# Designing a minibinder against Imm6

The target was the immunity protein Imm6 from Thermoactinomyces.

Target sequence: MKWYKKVKMDAKAAYYLALSEKILNNLTPYNDWYQIVKETMDLCWMWVEEKKVSGCDLYMEVDDEDEGLFVIGIIETDPFQGDLQAESAFWCVFDAVCYTIWSGFKFDKMENELPQPIESINDEMIDHRFMEEIRKVNGYQEEWAERLKEYLLKNYPPDSDKKIQREELLNLIA

Starting binder sequence: GLEDMSLSLLYAVKIASEHFIEKVQGKIAASSDGEERARNRRKLKFFSKVLNATEYEIAKKLQ

Modelled complex:
């Protein structure tokens, strides 16, 4: 059985967010986009850690046709100027954020209210797409994912009531 | 760019583009301000170009 069937949903969101943070430096040359990405990820962590924002709140943040995360990767002027490392890093963040929003809707029992752009999200699809992209990023270490999965399988099974923390995961892959 | 994306990501871009086209069309229909309508018409053209390019890349990968 796949690992993501044995770990609680918000801990899986934290897994993708933590891995994204490890490769986020690829976006620093693109400062305006980098700031938007950081702000969006910070909001995702607010959901993961304390549920201080809802899945709907997160969706409203990314659903901005001028500055939303959903637009960054498709701007005609090529926001990353052909930098495939930055592109892959961005798509990892995109997948982590989408999974977090999708999880937020499920947590609130609002599955019937899923916005069209995220209706098709599921565990298997996100894990496949995220892992395919992060493996293209120079400096990514497969051991990071292995350590996080081992830890989450032990400490955050689906029936756990533990509250996962950002620093808890980042320290494991420091 | 679009040429480097997997089929799964291309579908994500297609769905997002279709969503923003619909959203911007609604804003044009609801607005009486000429400058706002012009801005949204430019956005509509932009997202339509993205959708067309995305569908072209999808078609290439399906052959």
């Amino acid at each position: 059985m796949k690992w993501y069937k044995k770990v609680k949903m918000d801990a899986k969101a934290a897994y993708y967010l933590a891995l994204s943070e490890k490769i986020l430096n690829n976006l620093t040359p693109y400062n305006d986009w980098y700031q938007i990405v950081k702000e969006t990820m910070d909001l995702c962590w607010m959901w993961v850690e304390e549920k201080k924002v809802s899945g709907c709140d997160l969706y409203m943040e990314v659903d901005d046709e001028d500055e939303g995360l959903f637009v960054i990767g498709i701007i005609e002027t090529d926001p990353f100027q052909g930098d495939l490392q930055a592109e892959s890093a961005f798509w990892c963040v995109f997948d982590a954020v989408c999974y977090t929003i999708w999880s937020g809707f499920k947590f609130d029992k609002m599955e019937n209210e899923l916005p069209q752009p995220i209706e098709s999200i599921n565990d298997e699809m996100i894990d496949h797409r995220f892992m395919e992209e992060i493996r293209k990023v120079n400096g990514y270490q497969e051991e990071w994912a292995e350590r996080l999965k081992e830890y989450l399988l032990k400490n955050y099974p689906p029936d756990s009531d533990k509250k996962i923390q950002r620093e808890e995961l980042l320290n494991l892959i420091a | 760019g679009l040429e480097d994306m997997s089929l799964s990501l291309l579908y994500a871009v297609k769905i997002a583009s279709e969503h923003f086209i619909e959203k911007v069309q609604g804003k044009i229909a609801a607005s009486s301000d000429g400058e706002e309508r012009a801005r949204n018409r430019r956005k509509l053209k932009f997202f339509s170009k993205v959708l067309n390019a995305t569908e072209y890349e999808i078609a290439k990968k399906l052959q």

All structures and binding outcomes described here were predicted by computation, and none was measured.

## The two binder helices and the N-terminal loop

The first variant was S17->T/E35->D/K49->D. Binder S17, in helix 1, only grazed target I74, while E35 and K49 in helix 2 made no lasting contact. Predicted binding was stronger, and this variant became the current lead. T17 still just grazed I74 and neither aspartate engaged the target, so the contacts did not explain the gain.

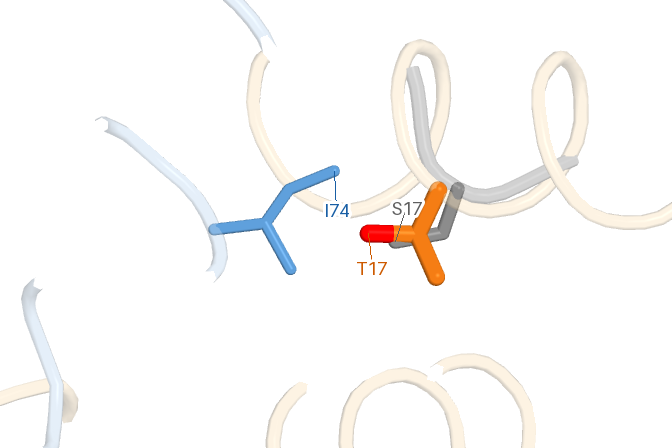
S17->T beside target I74, with the old side chain gray, the new one orange and target residues blue. Here and below, any dashes link polar atoms that lie close in one sampled model; a bond that most other predictions lack is treated as absent in the text.

D4->L/V13->L changed a loop aspartate that lay against target L84, near the like charge of E87, and a valine resting on target W91. The result was expected to be a much weaker binder. L4 kept the L84 contact, but L13 met target I74 instead, and binder F47 lost target V71. The longer side chain at 13 may have disturbed the neighboring packing.

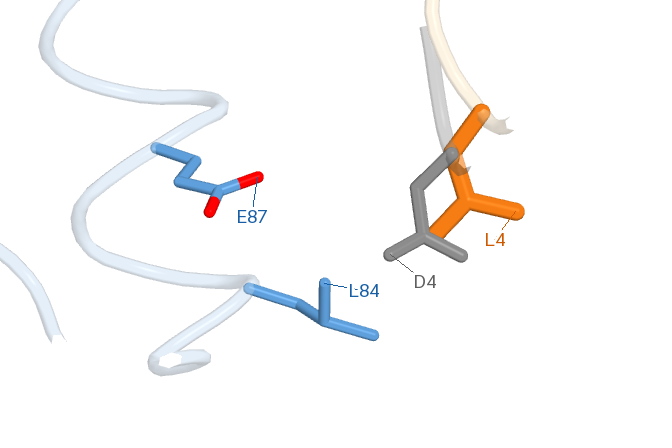
D4->L with target L84 and E87.

In F20->W/E22->L, the original phenylalanine touched target D63, E65, F70, V71 and I74, whereas the glutamate merely brushed target Q116. The pair was predicted to be very harmful. No reliable binding arrangement emerged, possibly because tryptophan was too bulky for the site.

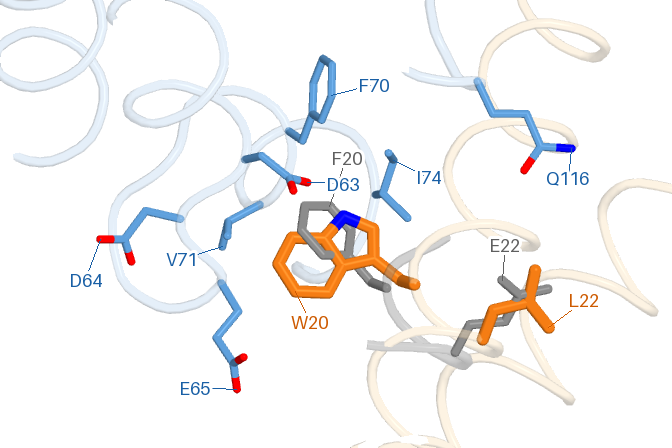
F20->W/E22->L with target D63, D64, E65, F70, V71, I74 and Q116.

T17->M/K43->Y replaced the threonine near target I74 and a helix 2 lysine that formed a salt bridge with target D66. Predicted binding was far weaker, and the binder could not be placed with confidence. Losing a charge pair on this acidic surface was a plausible cause, although the larger methionine could also have interfered.

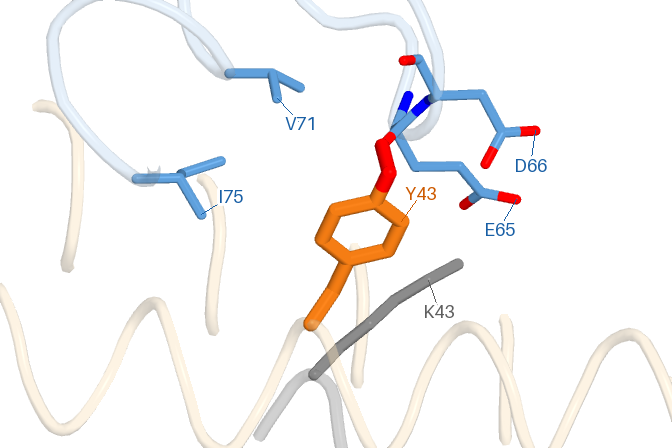
K43->Y with target E65, D66, V71 and I75.

Next came D4->H/F20->L/D49->K. Binder D4 lay on target L84, F20 spanned the surface around target F70, and D49 had no steady partner. This variant was expected to bind much more weakly. L20 retained only target E65 and V71, and binder H19 stopped packing against target D63, although binder I15, A16 and V24 gained contacts. In this background, the smaller leucine probably left space poorly filled.

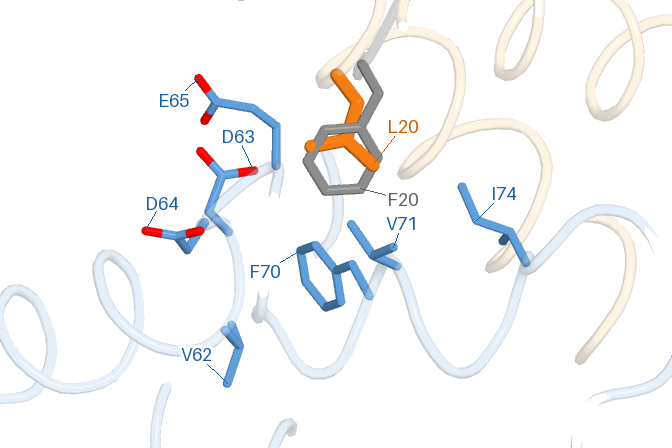
F20->L with target V62, D63, D64, E65, F70, V71 and I74.

I15->A/K27->R altered an isoleucine touching target Q116 and a lysine paired with target E65. Together the mutations were predicted to be strongly harmful. A15 still reached Q116, along with P117, and R27 kept the salt bridge. However, binder D4, H19 and F20 lost packing against target L84, D63 and V71 respectively, suggesting a shift in how the helix sat.

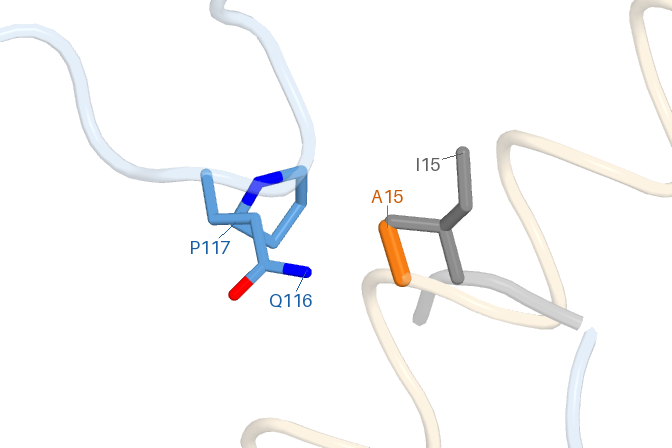
I15->A with target Q116 and P117.

Before G1->Y/K23->N, the binder's G1 made a backbone hydrogen bond to target E87. Its K23 formed salt bridges with target D63 and E65 and a hydrogen bond to the D63 backbone. Predicted binding fell sharply, leaving no trustworthy model of the complex. Short, neutral asparagine probably could not replace lysine between the acids, though the tyrosine may have contributed.

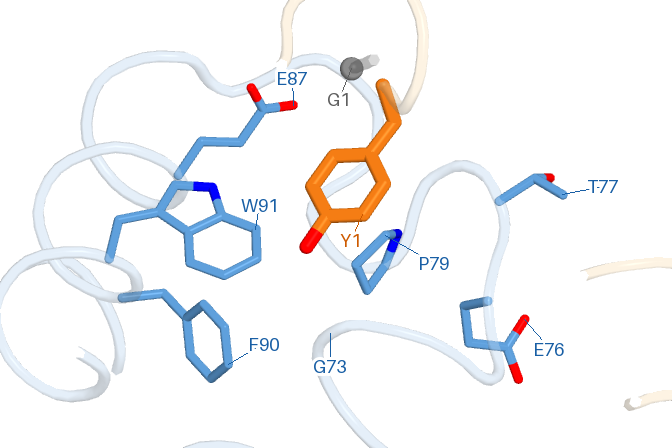
G1->Y with target G73, E76, T77, P79, E87, F90 and W91.

## The surface around target F70

A16->F/F20->L changed neighboring turns of helix 1, where A16 scarcely reached target I74 and F20 covered target D63, E65, F70, V71 and I74. The variant was expected to be a stronger binder and became the current lead.

F16 entered a hydrophobic pocket formed by target V62, F70, F94, C98, P117 and I118, while L20 held D63, E65 and F70. Because F20->L had appeared in an unfavorable variant earlier, the likely interpretation was that a ring at 16 compensated for the smaller residue at 20. A mutation's value can depend on its neighbors.

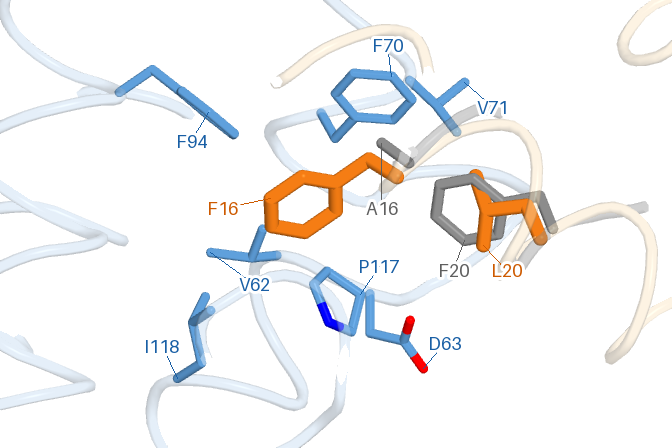
A16->F/F20->L with target V62, D63, F70, V71, F94, P117 and I118.

V13->M/A30->K replaced a valine now resting on target F70 and an alanine with no stable target contact. Predicted binding was weaker. M13 reached target I74 and W91, and K30 found no partner, but binder F16 lost target V62 and C98. Extra bulk at 13 may have nudged the ring from its seat.

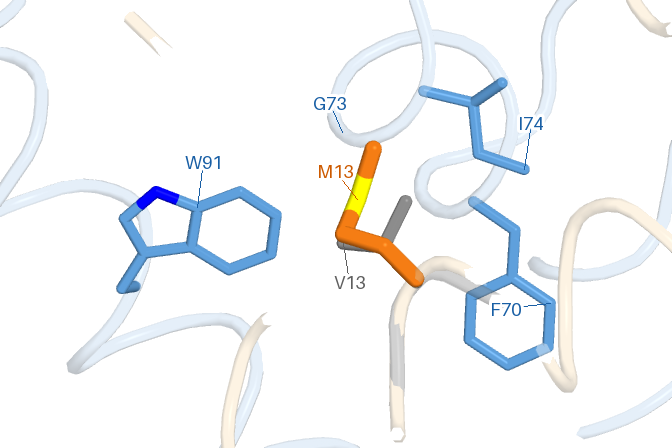
V13->M with target F70, G73, I74 and W91.

L20->R/V24->D put charges at two binder positions that packed against target E65, with L20 also touching D63 and F70. The combination was predicted to be harmful. R20 formed a salt bridge with target D63, but D24 sat near the like charge of E65, and binder F16 lost target V62 and I118. Repulsion and poorer packing probably outweighed the new ion pair.

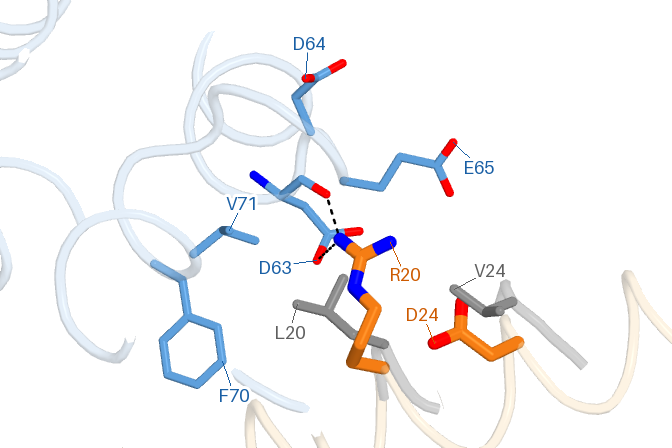
L20->R/V24->D with target D63, D64, E65, F70 and V71.

D4->H/Y11->R exchanged the aspartate beside target L84 and E87 and a tyrosine without a steady contact. The pair was predicted to be harmless, with binding about unchanged, and the current lead was kept. H4 stayed on L84 and R11 did not engage the target. Removing the like charge near E87 apparently offered little in this combination.

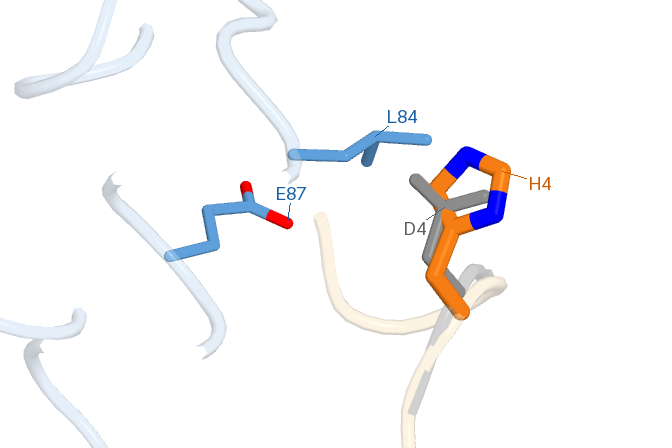
D4->H with target L84 and E87.

G1->N/F16->R changed the glycine bonded to target E87 and the ring occupying the pocket beside target F70 and F94. A far weaker binder was expected, and its position on the target was unresolved. Burying a charged arginine among hydrophobic residues was the likeliest cost, although its effect was not isolated.

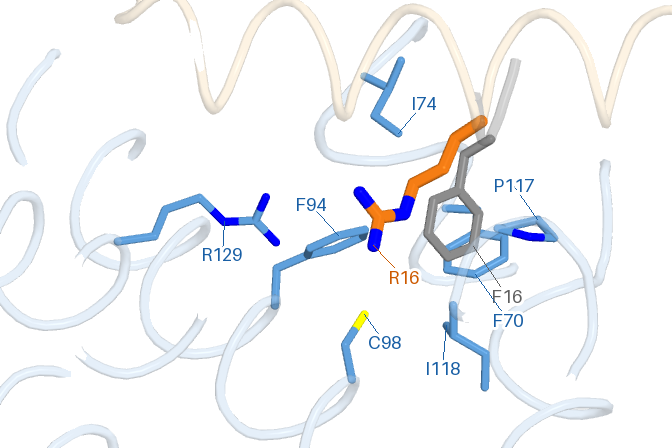
F16->R with target F70, I74, F94, C98, P117, I118 and R129.

## The flanks of helix 1 and the face of helix 2

L9->S/I15->L/K23->N involved binder L9 on target W91 and R129, I15 on target Q116 and P117, and K23 between target D63 and E65. Predicted binding was much weaker, with no dependable structure to inspect. This second setback involving K23->N suggested that the lysine mattered, but serine at 9 could also have sacrificed hydrophobic packing.

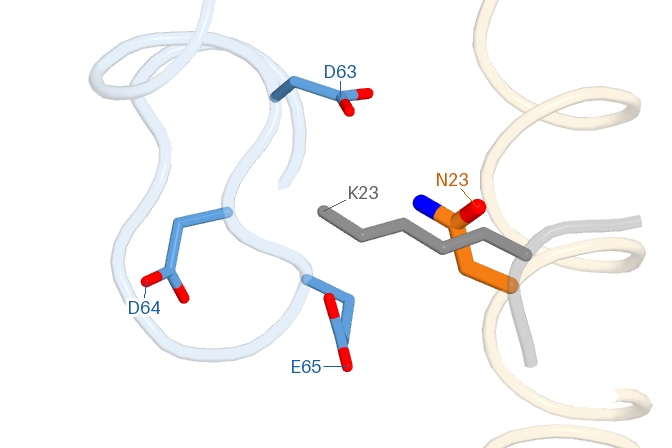
K23->N with target D63, D64 and E65.

In D4->T/F47->M, the old aspartate touched target L84, and the helix 2 phenylalanine lay across target E65, V71 and I74. The mutations were predicted to be harmful. T4 only skimmed target E87 and K136, M47 made glancing contact with E65 and V71, and binder F16 lost target V62. Looser packing at either mutated site could account for the decline.

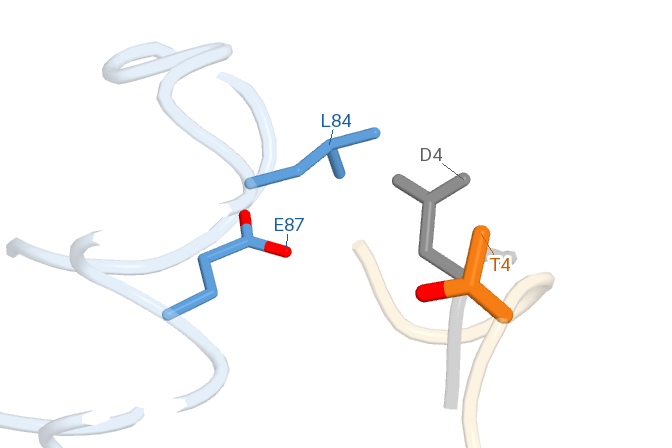
D4->T with target L84 and E87.

A12->R/V50->P replaced an alanine just within reach of target R129 and a valine against target I74. Predicted binding weakened greatly. R12 gained a salt bridge to target D95 and packing on F94, but lay close to the positive R129, while P50 met target I75. Charge repulsion, distortion of helix 2 by proline, or both may have been responsible.

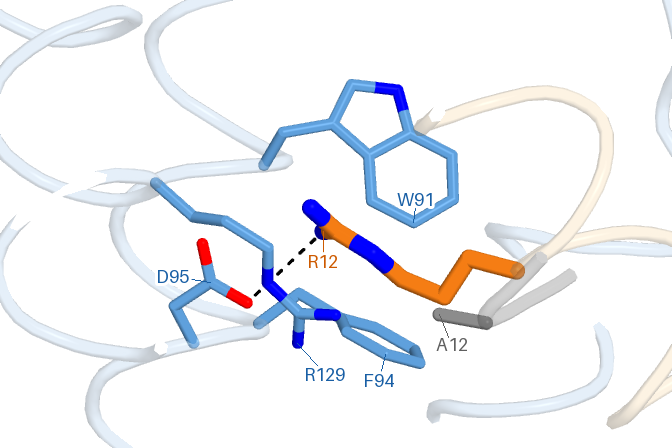
A12->R with target W91, F94, D95 and R129.

F46->H/F47->Y changed adjacent rings on helix 2, the first covering target I74, I75 and E76 and the second target E65, V71 and I74. The variant was expected to be a weaker binder. Both new residues settled on target I75, with H46 hydrogen bonding to its backbone, and neither retained I74. More polar rings seemed less suited to this largely hydrophobic patch.

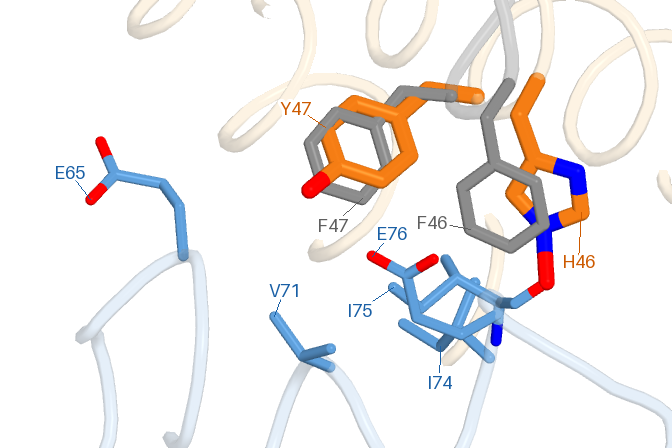
F46->H/F47->Y with target E65, V71, I74, I75 and E76.

## Along helix 1 to the N-terminal loop

L9->M/V13->W/H19->F replaced the leucine on target W91 and R129, the valine on target F70, and a histidine hydrogen bonded to target Y59 and D63. The set was predicted to be highly harmful and yielded no convincing complex. Phenylalanine cannot make those hydrogen bonds, and tryptophan may have crowded position 13, but their effects could not be separated.

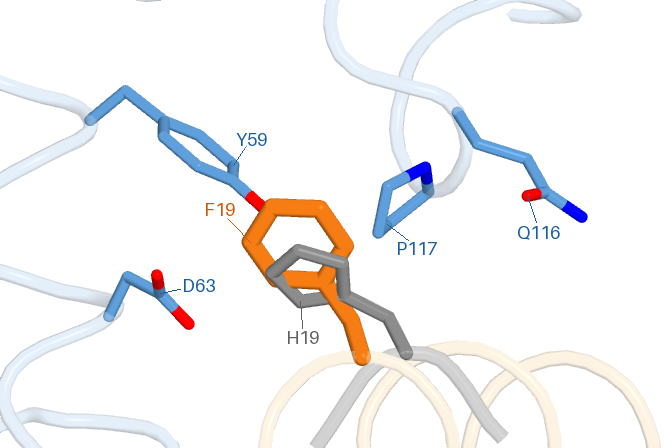
H19->F with target Y59, D63, Q116 and P117.

For G1->H/I15->L/L20->I, the original target partners were E87 for G1, Q116 and P117 for I15, and D63, E65 and F70 for L20. Predicted binding was weaker. H1 added a hydrogen bond to target D78 and packing on G82 and E87, yet L15 lost Q116 and I20 lost D63. Altered branching along the helix perhaps cost more than the terminus gained.

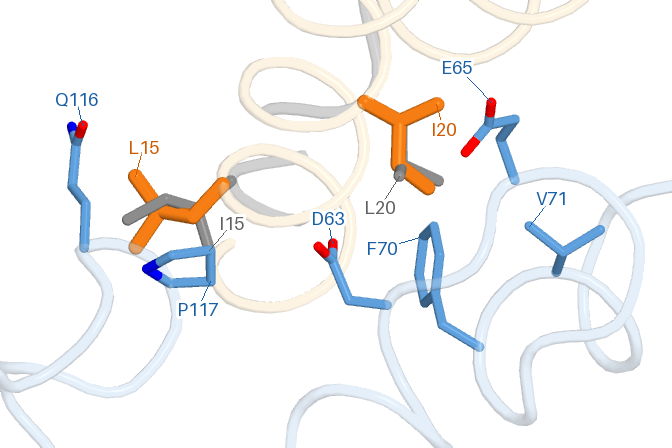
I15->L/L20->I with target D63, E65, F70, V71, Q116 and P117.

D4->H/A12->S changed the aspartate beside target L84 and E87 and the alanine that brushed target R129. The pair was predicted to be helpful, and the variant became the current lead. H4 kept L84 without placing a negative charge near E87. S12 hydrogen bonded to R129, and binder S8 regained its own bonds to that arginine. Since D4->H had made little difference alongside Y11->R, serine was the likelier contributor, though it was never tested alone.

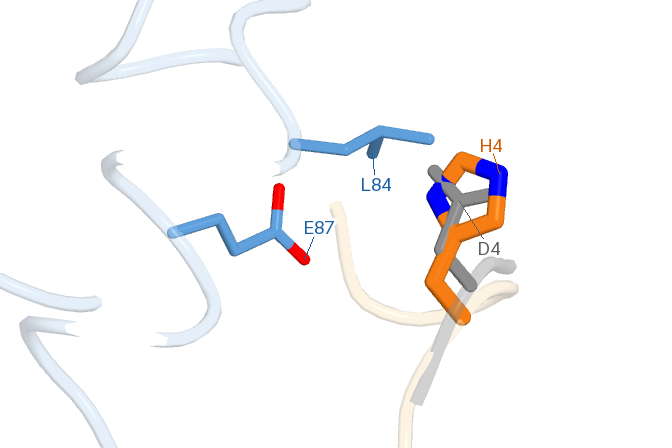
D4->H with target L84 and E87.

## The complete interface

The best design overall carried D4->H/A12->S/A16->F/S17->T/F20->L/E35->D/K49->D and was expected to be a far stronger binder than the starting sequence, with a confidently predicted interface.

Final binder sequence: GLEHMSLSLLYSVKIFTEHLIEKVQGKIAASSDGDERARNRRKLKFFSDVLNATEYEIAKKLQ

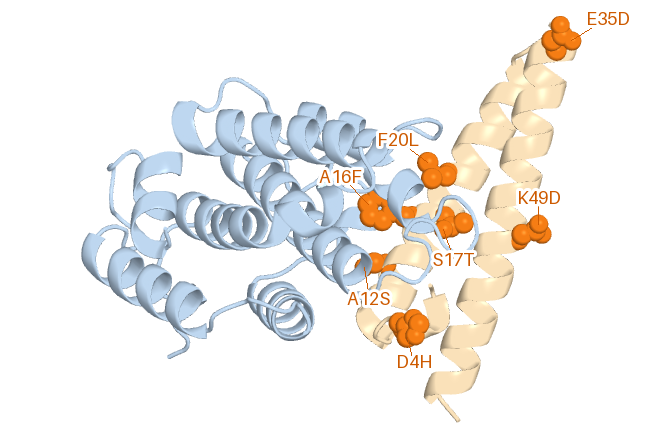
The final complex, with the target pale blue, the binder pale orange and side chains that differ from the start as orange spheres.

The predictions favored a binder with phenylalanine at 16, filling the target pocket around V62, F70, F94 and P117, accompanied by leucine at 20. Hydrophobic binder residues L9, V13 and I15 extended this packing, while F46, F47 and V50 on helix 2 covered target I74.

Around that core, the favored designs matched the target's polar groups. Binder K23, K27 and K43 paired with the acidic stretch containing target D63, E65 and D66, and binder H19 hydrogen bonded to target Y59 and D63. Small hydroxyl side chains at binder positions 8 and 12 suited target R129.

Because mutations came in groups, the individual cautions remain inferences. The predictions disfavored variants with larger residues at binder position 13, arginine at 12 or 16, tryptophan at 20, an acid at 24, more polar rings at 46 and 47, or proline at 50. They also disfavored those that gave up the polar contacts of binder H19, K23 or K43.